Substitutions in a nanobody against a deazaflavin-dependent oxidoreductase

The target is a nitroreductase family deazaflavin-dependent oxidoreductase from the Terrabacteria group, possibly one domain of the full protein. Every structure and binding outcome here comes from computation, and none from experiment.

Target sequence: MDRSVADALHRSQVIDLTTTGRRTGEPRRVEIFLHELDGQLFISGMPSPRKRAWLRNVEADPHVVVHLKGGVQADVAALARAVDDPQERRPLIEAAAARWGRTDVDLMMEQSPLIVLAPAG

Starting nanobody: QVQLVESGGGMVQPGGSLRLSCAASGFTFSEYDMSWVRRAPGKGPEWVSDIEWEDGSTYYADSVKGRFTISRDNAKNTLYLQMNSLKPEDTALYYCVKELNFSSEDTSSWGQGTQVTVSS

Predicted complex (target, then binder):
């Protein structure tokens, strides 16, 4: 992976994410916020008792594409993994809550989506 | 280009009703789950309701269950929210959202919203 792309990828920023539709097999592209914390890339969202479509897609097929659309524009293949373990979730959920000015951390721990991303080199 | 236009908001007294509409274009509406999300002053976005595209299953936040009904008309590319027994805590800007795929800081894919104000 190009160093300028790697540097640009490791920022908290708005991106597009492409997942594979679990029922259609078709690519599904959505705009979403990519978080970066100490080298870990992750995606979360507001709490909801119902699982997001993009999360269900990731659970069925972990291959995703991150589309950088800021100063550096690139498509980066990655593997996504849903994070269910509370000990792994908490630092990432707290970081997202802090960024978004949210105080409902316990509800986010229970009901926010969370995936971690590993670029596929 | 995806466009979502909310309407039907207004000022009502507690116990009143409103019906929100969302006109959708720029995508195959019938193939996507749709959601209502609201933002009250000083708070982050709060999920209200979902409707699944495939089987029409509906889901509601506990705070609105039994009072709100989500529905869709795929022939008209329109999403609805029937809101009954409105309370002051329902006061918010209401958005329709294509798939629940957003962060609370990113509203670039959202419509303008429609204001619901419930006051005595």

Residues are numbered sequentially along each chain, with no antibody scheme. In the starting model, the nanobody's Asp33 in CDR1 and Asp50 and Glu52 in CDR2 form salt bridges with target Arg50. Its framework residues Val37, Pro45 and Trp110 gather around target Met46 on the same loop. CDR3 reaches across to target Val30, Arg52, Trp54 and Trp100. Each variant is compared with the parent, meaning the best design so far.

The first variant changes serine 104 to leucine in CDR3. Predicted affinity is about the same, and the parent stays. The serine only grazes target Trp100 and Arg102, and the leucine finds no lasting partner, so its extra hydrophobic surface appears to go unused.

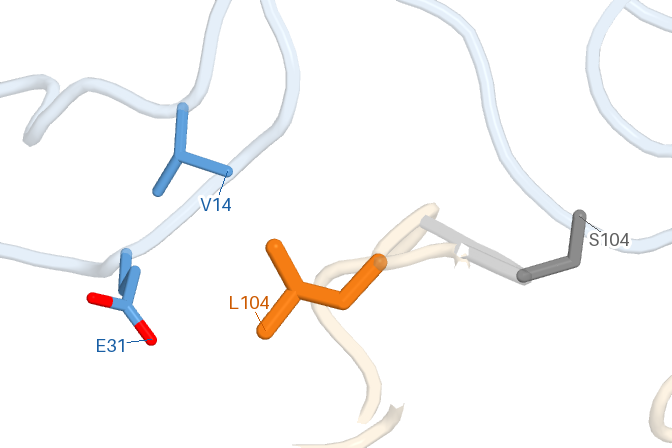
Serine 104 to leucine near target Val14 and Glu31, with the old binder laid onto the new pose (old side chain gray, new one orange, target residues blue). The close-ups each come from a single predicted structure, whose polar contacts are dashed; the description keeps to bonds found in a majority of the models.

Changing glutamate 52 to aspartate in CDR2 and glutamate 99 to isoleucine in CDR3 is predicted to weaken binding, and the pair is set aside. In the parent, Glu52 bridges target Arg50 and Arg56, while Glu99 lies at the edge of target Arg28 and Val30. The variant cannot be placed reliably on the target, so its contacts offer no explanation and neither substitution can be singled out.

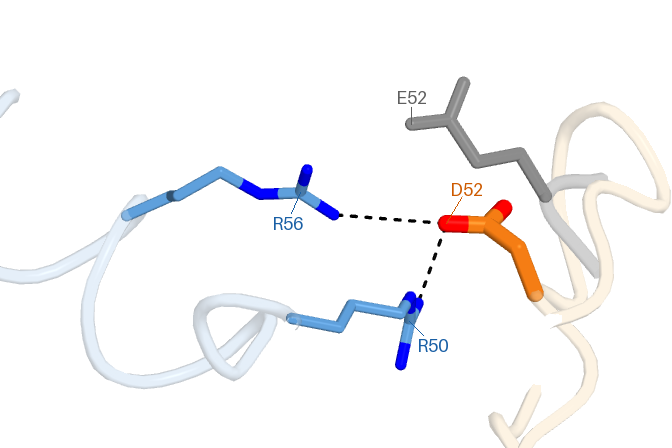
Glutamate 52 to aspartate, with target Arg50 and Arg56.

With aspartate 50 to tryptophan in CDR2 and asparagine 101 to phenylalanine in CDR3, predicted affinity falls sharply. The parent is retained. Its Asp50 pairs with target Arg50, and its Asn101 hydrogen-bonds to target Trp54. The bulky aromatic replacements are ill suited to either role, which may explain the loss, though the variant's pose is too uncertain to confirm it.

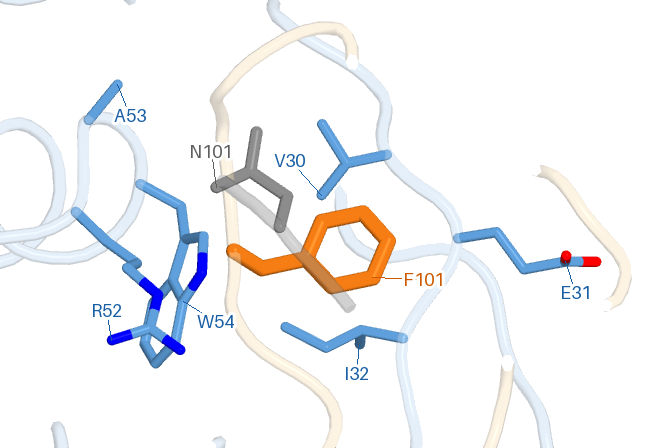
Asparagine 101 to phenylalanine, laid onto the parent's pose, with target Val30, Glu31, Ile32, Arg52, Ala53 and Trp54.

Aspartate 50 to phenylalanine, made alone, is expected to reduce affinity and is dropped. The aspartate's salt bridge to target Arg50 disappears, and the ring makes no stable contact in return. The pose also shifts, separating binder Asp33 from target Arg50 and binder Glu105 from target Trp100. Both variants at position 50 are consistent with a need for a small, acidic side chain beside the arginine.

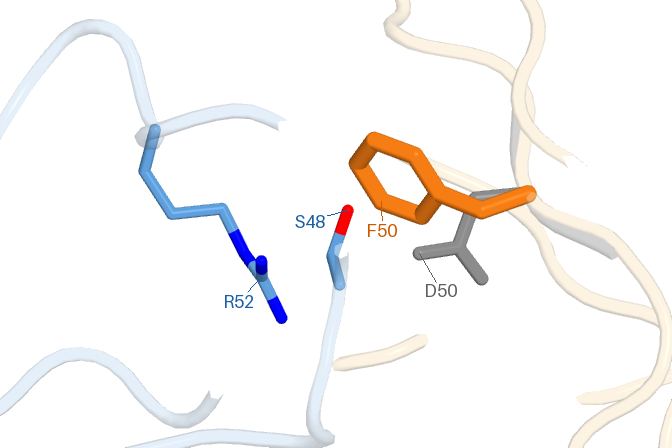
Aspartate 50 to phenylalanine, with the old binder laid onto the new pose beside target Ser48 and Arg52.

The next variant combines glutamate 52 to aspartate with tyrosine 59 to tryptophan, both in CDR2. Predicted affinity rises, and this becomes the parent. The shorter acid keeps the salt bridge to target Arg50 but gives up the one to Arg56 in this model. Trp59 lies against target Arg50 as the tyrosine did. A broader ring may make a better surface for the arginine's flat, charged group, although the two contributions are not separated.

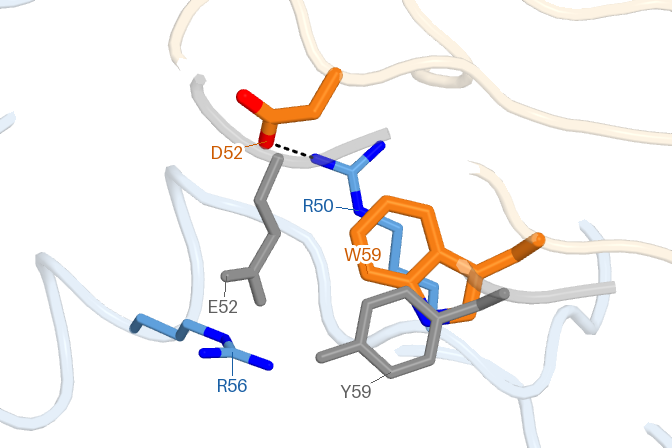
Glutamate 52 to aspartate and tyrosine 59 to tryptophan, with target Arg50 and Arg56.

Aspartate 106 to glutamate in CDR3 leaves predicted affinity essentially unchanged and is not adopted. The aspartate only brushes target Phe33, whereas the longer glutamate rests against it and forms a salt bridge with target Arg99. These new contacts bring no evident benefit, perhaps because ordering and partly desolvating a flexible, charged side chain offsets them.

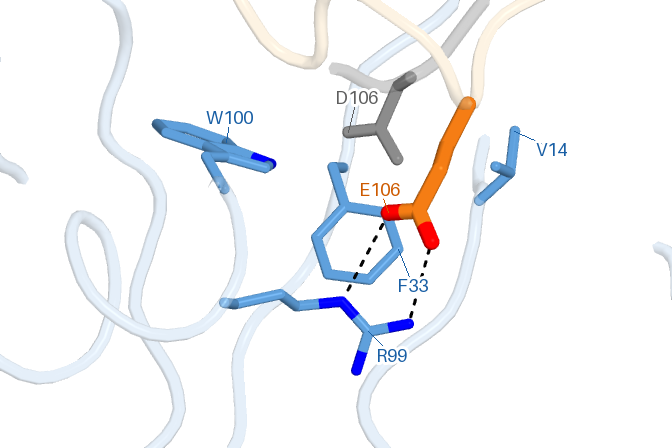
Aspartate 106 to glutamate, with target Val14, Phe33, Arg99 and Trp100.

Serine 103 to glycine, also in CDR3, is predicted to stabilize the complex and is carried forward. The serine sits against target Trp100, while the glycine instead makes a backbone hydrogen bond to target Arg102. Elsewhere, binder Asp33 closes against target Arg50, binder Asp50 hydrogen-bonds to target Ser48, and binder Glu54 pairs with target Arg22, though binder Glu105 leaves target Trp100. Glycine allows backbone angles that other residues disfavor, which may let the loop and the wider interface settle.

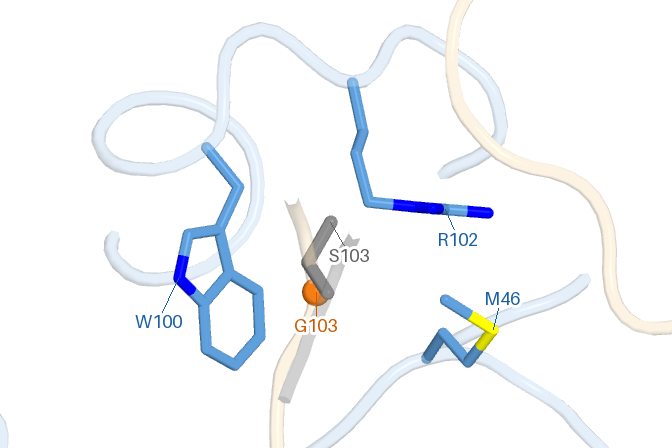
Serine 103 to glycine, with target Met46, Trp100 and Arg102.

For serine 104 to phenylalanine together with serine 109 to lysine, both in CDR3, the predicted effect is negative, so the serines stay. In this parent Ser104 lies against target Trp100, which the phenylalanine hardly reaches. Lys109 turns a hydrogen bond with target Glu31 into a salt bridge, but two backbone hydrogen bonds go, from binder Phe102 to target Met46 and from binder Gly103 to target Arg102. One or both larger side chains may unseat the loop.

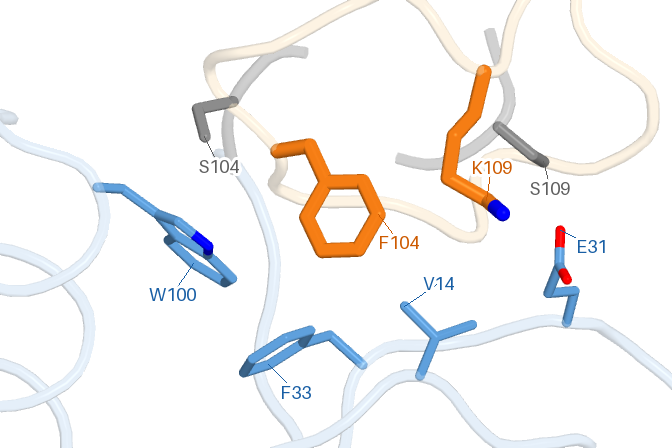
Serine 104 to phenylalanine and serine 109 to lysine, with target Val14, Glu31, Phe33 and Trp100.

Tryptophan 53 to tyrosine in CDR2, paired with aspartate 106 to glutamate in CDR3, is expected to enhance affinity. Both enter the parent. The tryptophan only skims target Arg28 and Ala53, whereas the tyrosine lies along Arg28 and hydrogen-bonds to it. Position 106 goes from no lasting contact to a light touch on target Val14 and Trp100. Binder Trp47 also gains contact with target Met46, while a few contacts lapse, including the hydrogen bond from binder Ser109 to target Glu31. The tyrosine is the likelier contributor, since Glu106 was neutral in an earlier parent, but it is not tested alone.

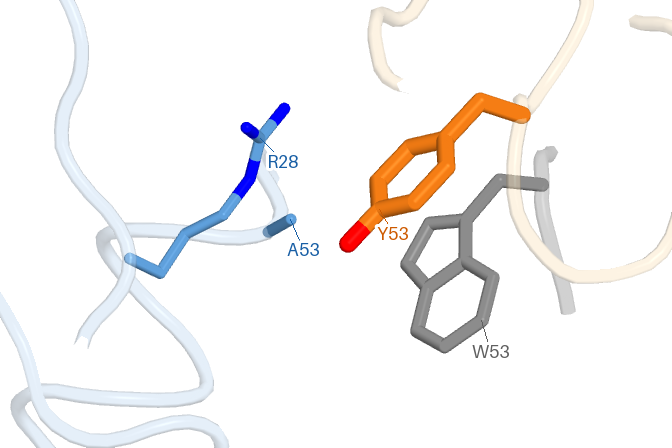
Tryptophan 53 to tyrosine, with target Arg28 and Ala53.

Glycine 103 to proline is predicted to destabilize the complex severely, and the glycine is kept. Proline presses against target Met46 and Trp100, but the backbone hydrogen bond to target Arg102 is gone. The binder's Pro45 and Trp47 lose contact with target Met46, and its Ser104 with target Trp100. The rigid ring probably denies the loop its preferred shape, and new contacts elsewhere do not compensate.

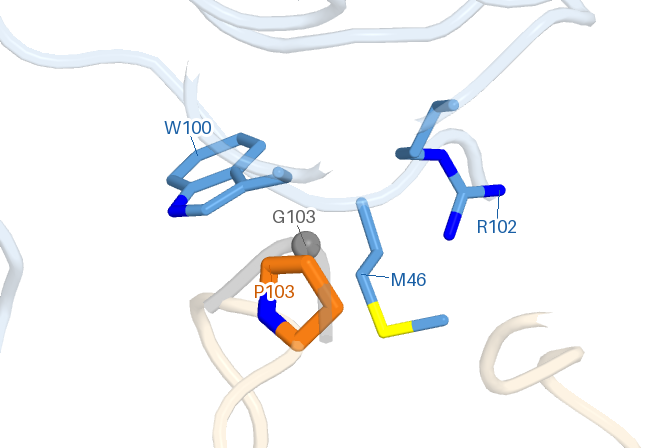
Glycine 103 to proline, with target Met46, Trp100 and Arg102.

When phenylalanine 102 to tyrosine accompanies glycine 103 to proline in CDR3, predicted affinity again falls far below that of the parent, which stands. Binder Phe102 covers target Val14, Glu31, Ile32 and Phe33, and the tyrosine keeps these neighbors while adding target Trp100. Position 103 again trades its bond to target Arg102 for nonpolar contacts, and binder Ser108 loses its hydrogen bond to target Glu31. The proline's result alone suggests it could account for much of this loss.

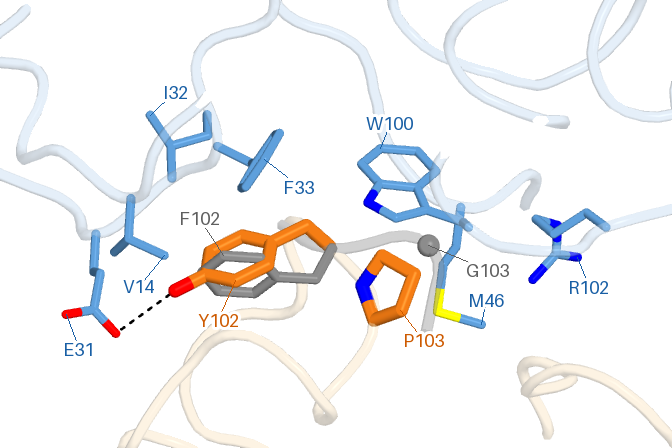
Phenylalanine 102 to tyrosine and glycine 103 to proline, with target Val14, Glu31, Ile32, Phe33, Met46, Trp100 and Arg102.

Asparagine 101 to valine with phenylalanine 102 to tyrosine is predicted to weaken binding greatly, and neither is kept. The parent's Asn101 touches target Ile32 and hydrogen-bonds to both target Trp54 and the backbone of target Glu31. The valine holds no steady contact, and the tyrosine leaves the phenylalanine's site, only brushing target Ile32, Ser44, Gly45 and Met46. This stretch of CDR3 appears to lose its hold on the target strand.

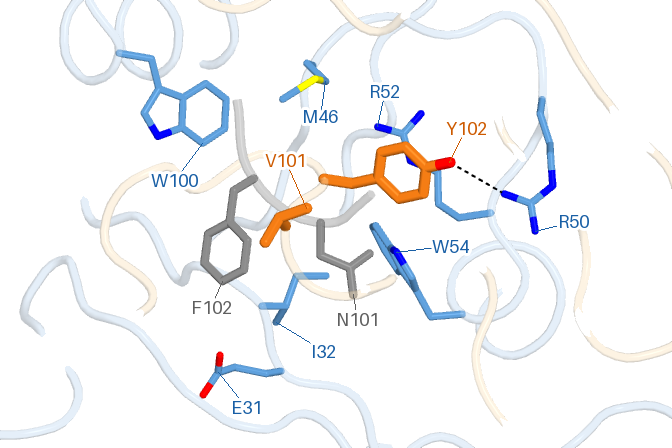
Asparagine 101 to valine and phenylalanine 102 to tyrosine, with target Glu31, Ile32, Met46, Arg50, Arg52, Trp54 and Trp100.

For asparagine 101 to valine alone, the predicted effect is strongly negative, leaving the parent in place. Here the valine does fit against target Ile32 and Trp54, but its side chain cannot make the amide's hydrogen bonds. Binder Thr107 replaces Ser108 as a partner for target Glu31, and binder Phe102 regains its backbone bond to target Met46, without rescuing the variant. Position 101 seems to need specific polar pairing that hydrophobic contact cannot replace.

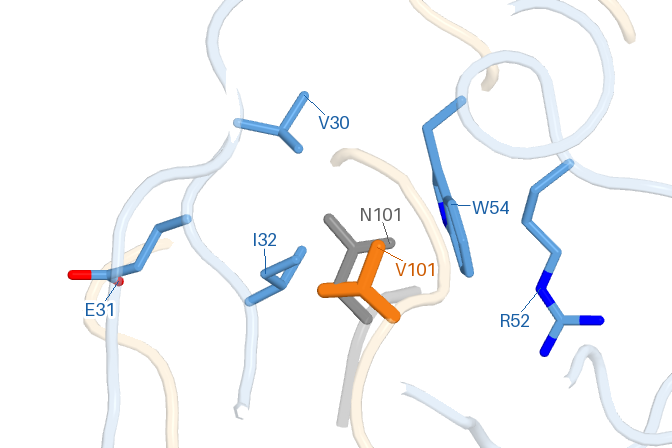
Asparagine 101 to valine, with target Val30, Glu31, Ile32, Arg52 and Trp54.

Phenylalanine 102 to tyrosine by itself is expected to reduce affinity and is discarded. The ring stays against target Glu31, Ile32 and Phe33, and the residue adds a hydrogen bond to Glu31 and a backbone bond to target Met46. It no longer reaches target Val14, however. A plausible reading is that the hydroxyl costs more to accommodate in this largely nonpolar patch than the new bonds return.

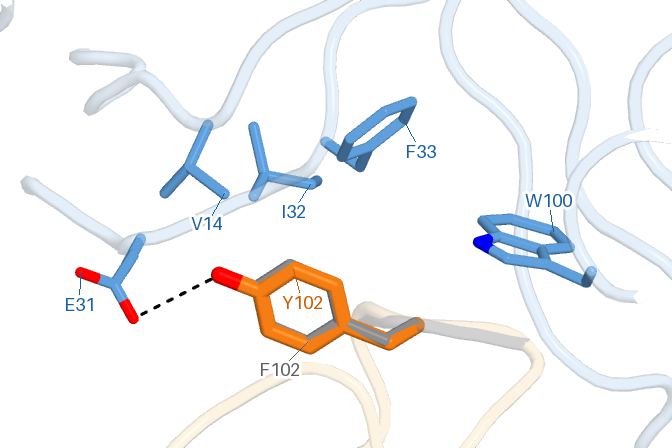
Phenylalanine 102 to tyrosine, with target Val14, Glu31, Ile32, Phe33 and Trp100.

Combining asparagine 101 to valine with glycine 103 to proline makes predicted affinity fall steeply, and the parent is unchanged. The valine meets target Val30, Ile32 and Trp54 and the proline meets target Met46, but both positions lose their hydrogen bonds. Between them, binder Phe102 slips off target Val14 and Ile32. The outcome agrees with that of each substitution alone.

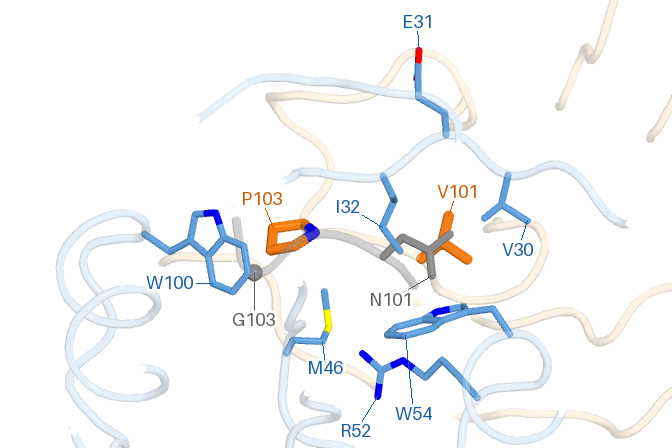
Asparagine 101 to valine and glycine 103 to proline, with target Val30, Glu31, Ile32, Met46, Arg52, Trp54 and Trp100.

Changing the binder's glutamate 31 to aspartate in CDR1 has no appreciable predicted effect, so the glutamate remains. Either residue hydrogen-bonds to target Arg28 through its backbone, which is probably why side-chain length matters little.

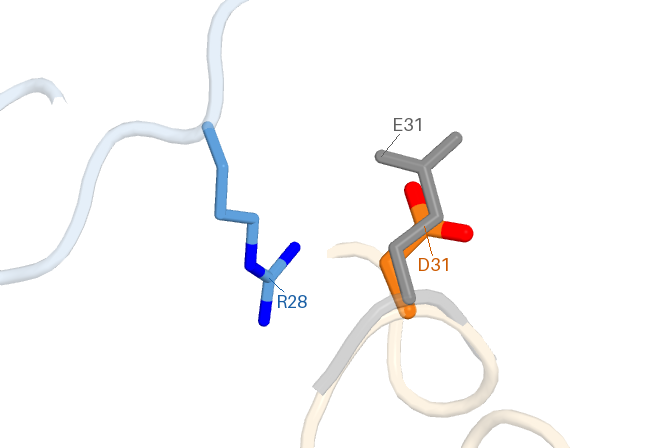
Binder glutamate 31 to aspartate, with target Arg28.

The best design overall carries glutamate 52 to aspartate, tryptophan 53 to tyrosine, tyrosine 59 to tryptophan, serine 103 to glycine and aspartate 106 to glutamate. Its predicted affinity is far above that of the start, and its interface is modelled with confidence.

Final nanobody: QVQLVESGGGMVQPGGSLRLSCAASGFTFSEYDMSWVRRAPGKGPEWVSDIDYEDGSTWYADSVKGRFTISRDNAKNTLYLQMNSLKPEDTALYYCVKELNFGSEETSSWGQGTQVTVSS

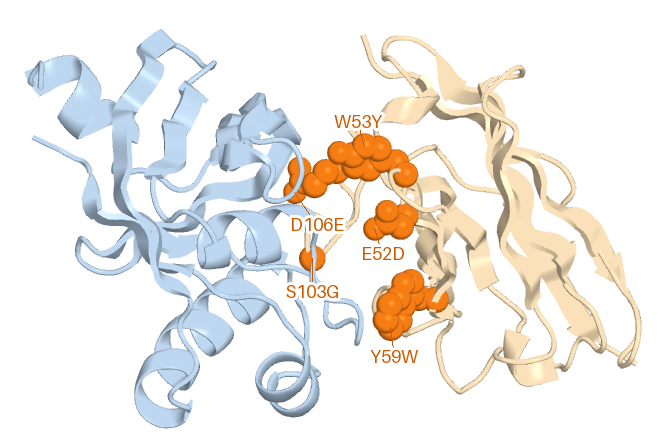
The whole final complex, with the target pale blue, the binder pale orange and side chains that differ from the start as orange spheres.

The predictions favor a binder that meets this target's arginines with acids and aromatic rings. In the final model, binder Asp33 and Asp50 pair with target Arg50, binder Asp52 with target Arg56, and binder Glu54 with target Arg22. The binder's Trp59 and Tyr53 lie against target Arg50 and Arg28 respectively, although each arrived with a second substitution. Hydrophobic framework residues Val37, Pro45, Trp47 and Trp110, none of them varied, surround target Met46.

In CDR3, the predictions favor a hydrogen-bonding asparagine at 101 for target Trp54 and the Glu31 backbone, a nonpolar phenylalanine at 102 for target Val14, Ile32 and Phe33, and a flexible glycine at 103 whose backbone reaches target Arg102. They argue against an aromatic residue at binder position 50, valine at 101, tyrosine at 102, proline at 103, and phenylalanine at 104 combined with lysine at 109. Added contacts are not expected to help when they come at the cost of these anchors.